The starting design is a 125-residue nanobody directed at a BIG2 domain-containing protein from a Bacteroidales bacterium. All structures and binding outcomes here come from computer models of the pair, not from measurement.

Target: MRNRMIINSLVCFLCISCIRSDGENLIQEINNDFLERIELSKKHIIMNVGDEILLCDIITGKFFSDYENTIIITHYPSNITVPEYNWMSSDPMVAEIRDNKLIGIFPGEALLIVKVKGLDEEAICSVTVLE

Starting design: QVQLVESGGGSVQAGGSLRLSCAASGTTSNIYIMGWFRQAPGKEREGVAALLVSDGATYYADSVKGRFTVSLDNAKNTVYLQMNSLKPEDTALYYCAAYPKRRLGEPLPKDSSYWGQGTQVTVSA

Structure prediction before any mutation:
């Protein structure tokens, strides 16, 4: 029991990267109907106009040393393949997604939303952009 | 240091057009976002339009979308706001702002944004 929980936690921490990991031999062609949930490493962020934060997924499988400047998406169970994430902003005038980054554009409030392509599963991070 | 100077404000009748200019001078090489804000009497300041300097992407408030256009002249370091089909509700003091690129989580310097003094736009019915 404890070892299985530790393994699941280690997969989340060990697989944090903006760069896709190659050579994963445990990747299965799993129907997306087996996906239980996704989570974001941050649920609320405060940023300033001109700030950038990286948007990374756990599937790419590299350690990332700049955790404070990264939002990481994790899927459960961790041993399945998720086909594609779609990132969206509820208000691109406040915060915009470009080149795998969230950019603070104008002061205000927005939601960062990520969905799994073809499924109803989503995760949300509230974003406050300050001057 | 960056200095911003707005111009082009004035009075027009509803349905008219104005073009605002915001000339940037000083150390402008680190400016990442330029934008326009407005504040009407008794109201909170609101964002109108923004532009990413790196690739020219533009963003608009819903209230001005389709009527206003923001653009950049890199050679002159000048951002424009073309305002068409003006309404009395557009009456406000318009400000230009400029923001440098920053990393989330680093302490903000005191000069984290630059602002002009504003230019008045008055739209009569």
């Amino acid at each position: 029991m404890r070892n299985r929980m530790i393994i699941n936690s280690l997969v989340c921490f060990l697989c944090i990267s903006c760069i896709r990991s190659d050579g994963e031999n445990l990747i299965q062609e799993i129907n997306n109907d087996f996906l239980e949930r996704i989570e974001l490493s941050k649920k609320h962020i405060i940023m300033n106009v001109g700030d950038e934060i990286l948007l990374c997924d756990i599937i790419t499988g590299k350690f990332f040393s700049d955790y404070e400047n990264t939002i990481i998406i994790t899927h459960y169970p961790s041993n399945i393949t998720v086909p594609e994430y779609n990132w969206m902003s509820s208000d691109p005038m406040v915060a915009e997604i470009r080149d795998n980054k969230l950019i603070g554009i104008f002061p205000g409030e927005a939601l960062l939303i990520v969905k799994v392509k073809g499924l109803d599963e989503e995760a949300i991070c509230s974003v406050t952009v300050l001057e | 240091q960056v200095q911003l100077v707005e111009s082009g404000g004035g009075s027009v009748q509803a349905g008219g057009s104005l073009r605002l200019s915001c000339a940037a001078s000083g150390t402008t090489s680190n400016i990442y976002i330029m934008g326009w804000f407005r504040q009407a009497p008794g109201k909170e300041r609101e964002g109108v339009a923004a532009l990413l300097v790196s690739d020219g992407a533009t963003y608009y408030a819903d209230s001005v979308k389709g009527r206003f256009t923001v653009s950049l002249d890199n050679a002159k370091n000048t951002v424009y706001l073309q305002m068409n089909s003006l309404k009395p509700e557009d009456t406000a003091l318009y400000y230009c702002a400029a923001y440098p690129k920053r990393r989330l989580g680093e302490p903000l310097p005191k000069d984290s944004s630059y602002w002009g003094q504003g230019t008045q736009v008055t739209v009569s019915a």

Numbering is sequential along each chain, with no antibody scheme. The binder's CDR3 lies along the target's M47 to I53 stretch, with CDR1 beside it. CDR2 covers target M93, E96, R98, I105 and F106, while the framework reaches target F106, P107 and E131. Each candidate changes the incumbent, the best design so far.

## Candidate 1: G35W

Binder G35, in CDR1, grazes target F106. G35W is predicted to strongly disfavor complex formation. No reliable pose emerges, probably because an indole cannot fit where glycine sat.

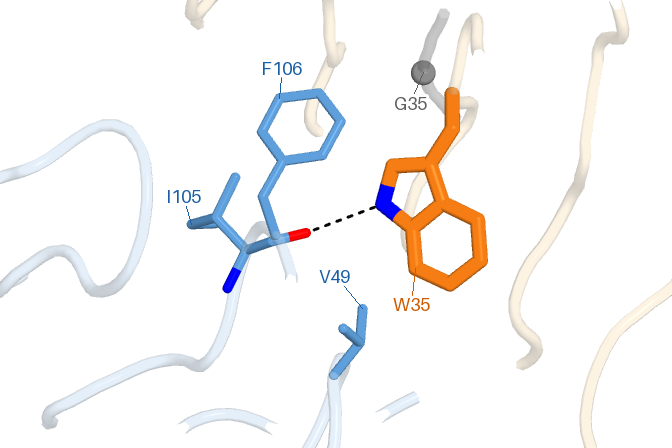
G35W near target V49, I105 and F106, with the old side chain gray, the new one orange and target residues blue. These views use one predicted model apiece and draw its polar contacts as dashes; the text goes by what most predictions agree on, which may be fewer bonds.

## Candidate 2: A57S+Y99N+L108F

In CDR2, A57 brushes target R98; in CDR3, Y99 rests on target V49 and L108 on target N48. These changes make a much poorer predicted binder than the incumbent. The model finds no convincing arrangement, and no single change can be blamed.

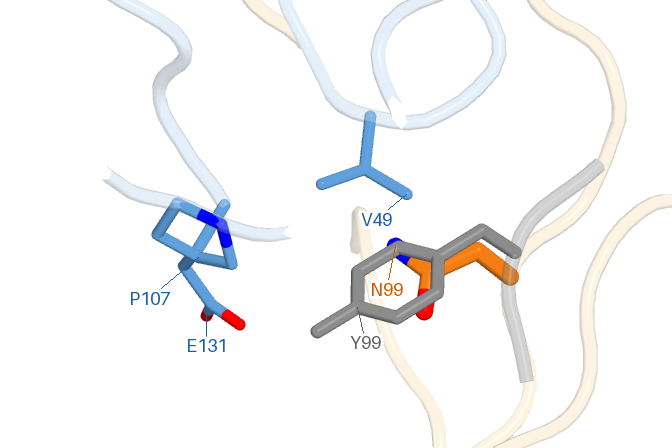
Y99N near target V49, P107 and E131.

## Candidate 3: Y99K

Here only Y99, the ring against target V49, changes. The variant's predicted affinity comes out far behind, with no dependable pose. A charged lysine presumably suits this nonpolar contact badly.

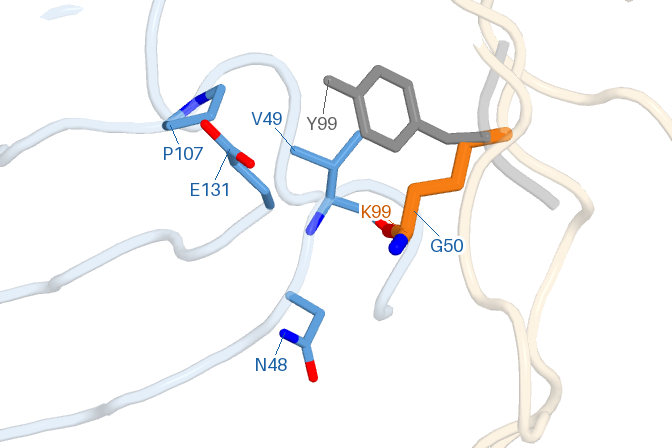
Y99K near target N48, V49, G50, P107 and E131.

## Candidate 4: Y32N

CDR1's Y32 lies against target G50, E52 and I103 and hydrogen-bonds to that E52. Y32N is expected to bind more tightly and becomes the incumbent.

Asparagine keeps the bond to target E52 and adds one to the target's G50 backbone. Binder L104 also gains a backbone bond with target E52, though some packing is lost elsewhere. A short amide may let the loops settle closer to this strand.

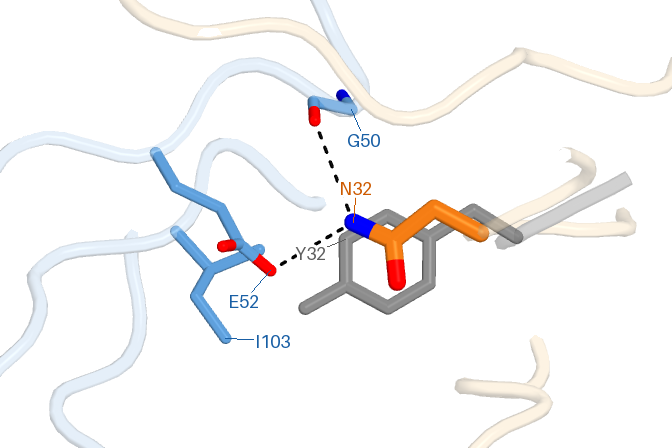
Y32N with target G50, E52 and I103.

## Candidate 5: Y99V+L104F+L108W

Binder Y99 contacts target V49, L104 sits on target M47 and I53, and L108 skims target N48. The combination is predicted to disfavor complex formation.

V99 still meets target V49, and F104 extends to target I45 and N69, but W108 finds no stable partner. Binder N32 loses its bond to target G50. With gains and losses mixed, the cause is unresolved.

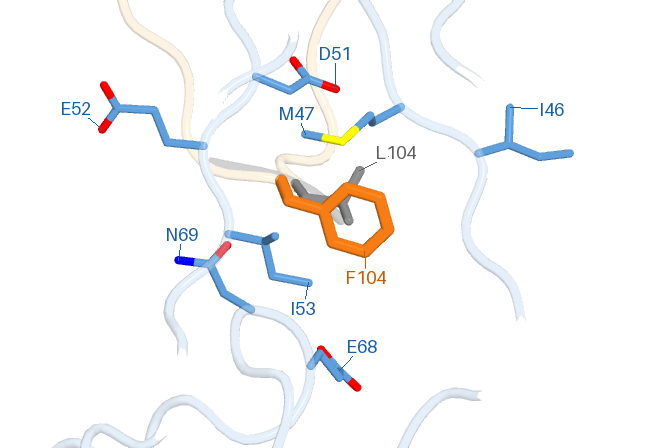
L104F among target I46, M47, D51, E52, I53, E68 and N69.

## Candidate 6: N32E+P100K+L108P

Binder N32 hydrogen-bonds to target G50 and E52, while P100 and L108 lightly touch target G50 and N48, respectively. The result is a far poorer predicted binder, lacking a credible pose. Glutamate beside target E52 could be repelled, but its effect is not isolated.

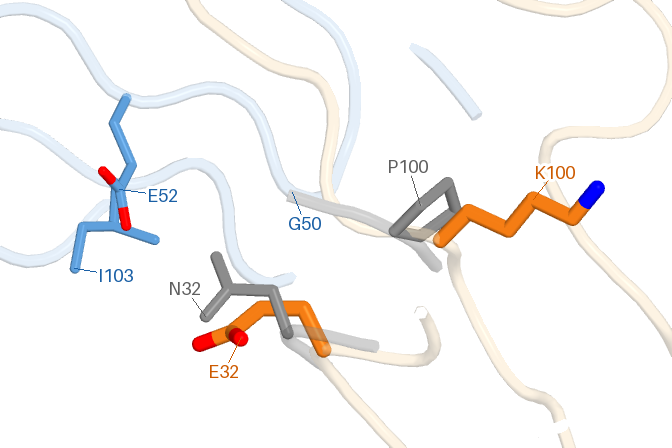
N32E and P100K near target G50, E52 and I103.

## Candidate 7: R102H

CDR3's R102 forms a salt bridge with target D51 and hydrogen bonds with target N48 and the E52 backbone. Predicted affinity comes out about even, and the incumbent stays.

Histidine hydrogen-bonds to target D51, while binder K101 gains a salt bridge with target E52. These may offset the lost contacts.

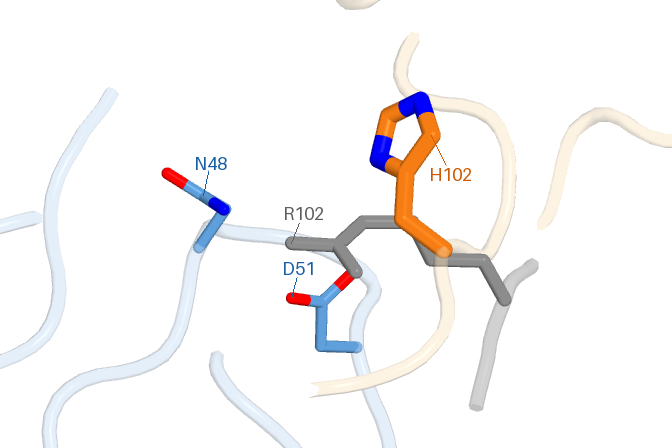
R102H with target N48 and D51.

## Candidate 8: Y59W+Y99W+L104H

CDR2's Y59 covers target M93, E96 and I105; binder Y99 meets target V49, and L104 meets target M47 and I53. The variant is expected to bind far less tightly. No trustworthy pose forms. Crowding by the tryptophans and histidine's polarity are both possible causes.

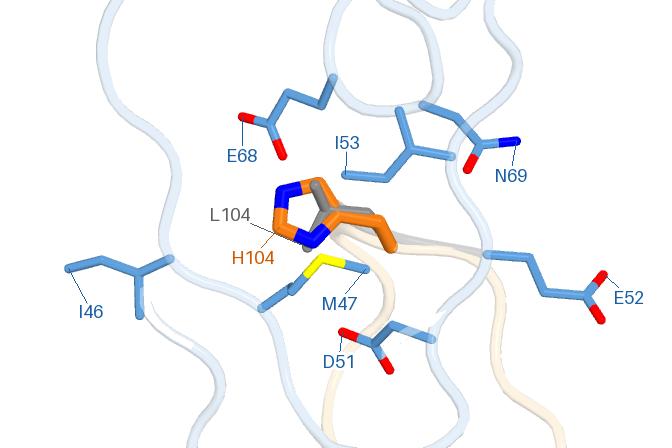
L104H near target I46, M47, D51, E52, I53, E68 and N69.

## Candidate 9: S29G+N32Y+D111Y

Binder S29 and D111 have no lasting target contacts, whereas N32 bonds to target G50 and E52. Together the changes are predicted to disfavor complex formation.

G29 and Y111 stay unengaged, and Y32 resumes its original contacts. Binder R102 loses its backbone bond with target E52, and R103 its salt bridge with target D66. Given candidate 4, the returning tyrosine is the likeliest cause.

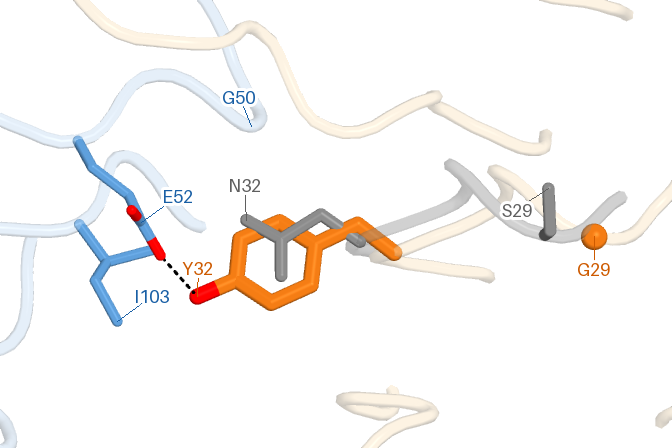
N32Y and S29G, with target G50, E52 and I103.

## Candidate 10: L52K

CDR2's L52 only brushes target R98 and I103. L52K makes a much poorer predicted binder, with no settled pose. Placing a positive charge beside the target's arginine is a plausible explanation.

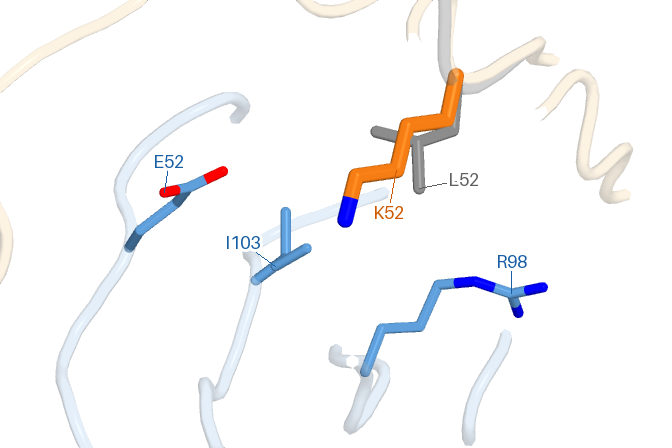
L52K laid onto the earlier design's pose, with target E52, R98 and I103.

## Candidate 11: L104Y

Binder L104 rests on target M47 and I53, with backbone hydrogen bonds involving target E52 and N69. The predicted affinity of L104Y comes out far ahead, making it the incumbent.

Tyrosine loses the bond to target N69 but keeps the rest and reaches target K42 and I45. Elsewhere, binder Y59 bonds to target E96, and R102 to the target's G50 backbone. The larger ring probably covers this nonpolar patch better. Phenylalanine gained similar contacts in candidate 5, so either its accompanying changes hurt or the hydroxyl matters.

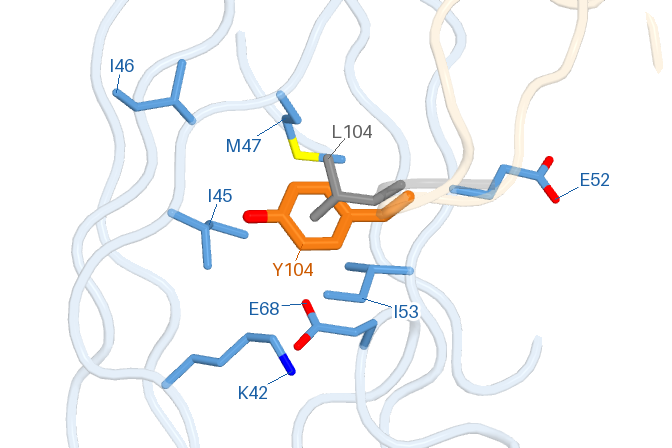
L104Y among target K42, I45, I46, M47, E52, I53 and E68.

## Candidate 12: G105Q

CDR3's G105 grazes target E68. G105Q is expected to bind about as well as the incumbent and is not kept. Glutamine makes no persistent contact, suggesting that it adds little to the interface.

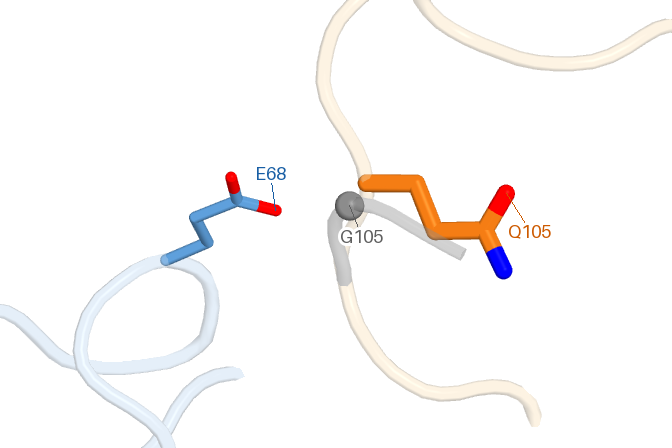
G105Q near target E68.

## Candidate 13: D55R

CDR2's D55 forms a salt bridge with target R98. D55R is predicted to disfavor complex formation. Arginine pairs with target D99 but sits close to target R98, and binder Y59 loses its bond to target E96. The new pairing apparently fails to make up for the repulsion.

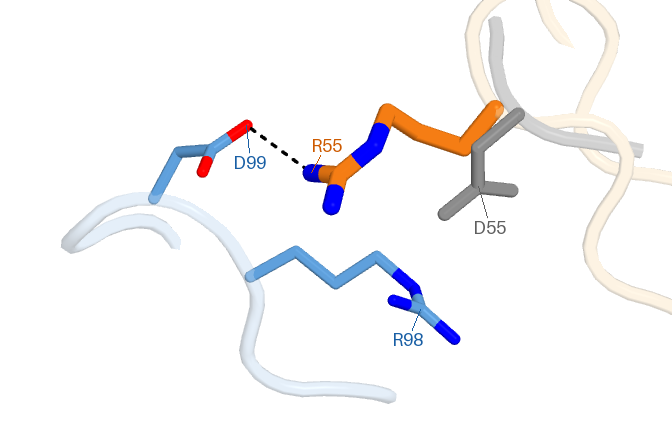
D55R with target R98 and D99.

## Candidate 14: I33V+G105Q+L108P

CDR1's I33 contacts target V49 and I105, binder G105 skims target E68, and L108 leans on target N48. The trio makes a better predicted binder and becomes the incumbent.

V33 retains only target V49, and Q105 brushes target I46. P108 lies across target I46, M47 and N48, while binder P109 and S112 gain hydrogen bonds to that N48. Proline may shape the loop favorably, but it is never tested alone and also appears in candidate 6, so the credit stays shared.

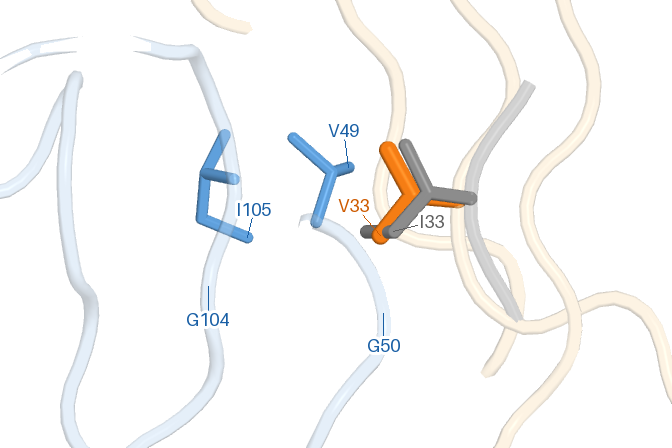
I33V with target V49, G50, G104 and I105.

## Candidate 15: R103S

CDR3's R103 forms a salt bridge with target D66 and lies against target N69. Predicted affinity comes out roughly even, so arginine stays. Serine only just reaches target E52 and N69, suggesting that the lost bridge contributes little.

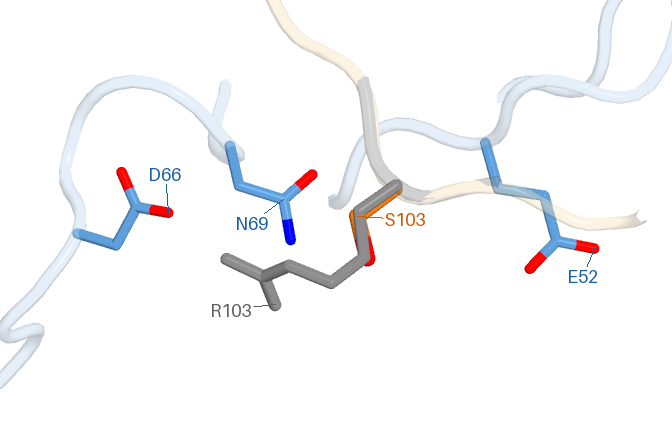
R103S with target E52, D66 and N69.

## Candidate 16: A50Y+Y59H+P100H

CDR2's A50 sits on target F106. Binder Y59 spans target P92, M93, E96, I105 and F106, and P100 grazes target V49 and G50. The variant is expected to bind far less tightly.

Y50 bonds to the target's P92 backbone and contacts target M93 and I105. H59 keeps only target E96, H100 brushes target G50, and framework W115 leaves target E131. Bulk at position 50 may displace the broad contact at 59, though no change is isolated.

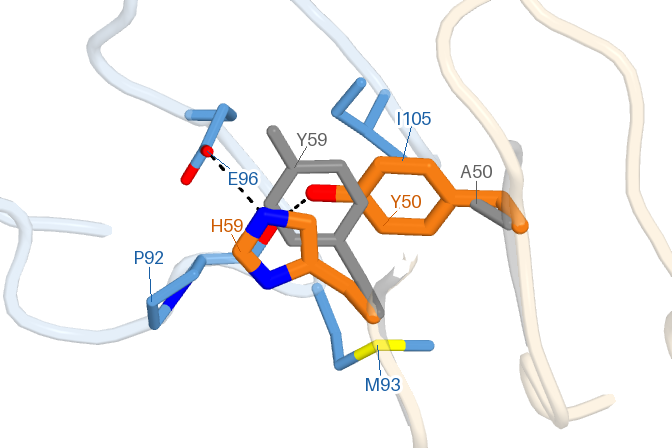
Y59H and A50Y with target P92, M93, E96 and I105, the old binder laid onto the new pose.

## The resulting design

The best design is candidate 14, carrying Y32N+I33V+L104Y+G105Q+L108P. Its interface is modeled with confidence, and its predicted binding is far better than the start's.

Final design: QVQLVESGGGSVQAGGSLRLSCAASGTTSNINVMGWFRQAPGKEREGVAALLVSDGATYYADSVKGRFTVSLDNAKNTVYLQMNSLKPEDTALYYCAAYPKRRYQEPPPKDSSYWGQGTQVTVSA

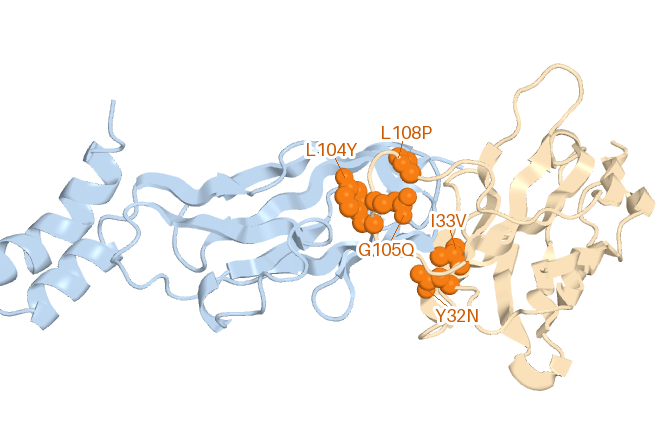
The final complex, target pale blue and binder pale orange, with side chains that differ from the start as orange spheres.

## What the target wants

The predictions favor a binder that follows the target's I45 to I53 stretch closely. The best-supported choices are asparagine at binder position 32, bonding to target G50 and E52, and tyrosine at 104, covering target I45, M47 and I53. Backbone bonds from binder 102 and 104 accompany them. V33, Q105 and P108 are favored as a set.

Elsewhere, the models favor keeping binder Y99 against target V49, L52 beside target I103 and I105, and acidic D55 opposite target R98. Y59 covers the patch around target M93, though it is never changed alone. Binder positions 102, 103 and 105 each tolerate the substitution tried.

The predictions argue against tryptophan at binder 35, lysine at 99, and positive charge at 52 or 55, near target R98.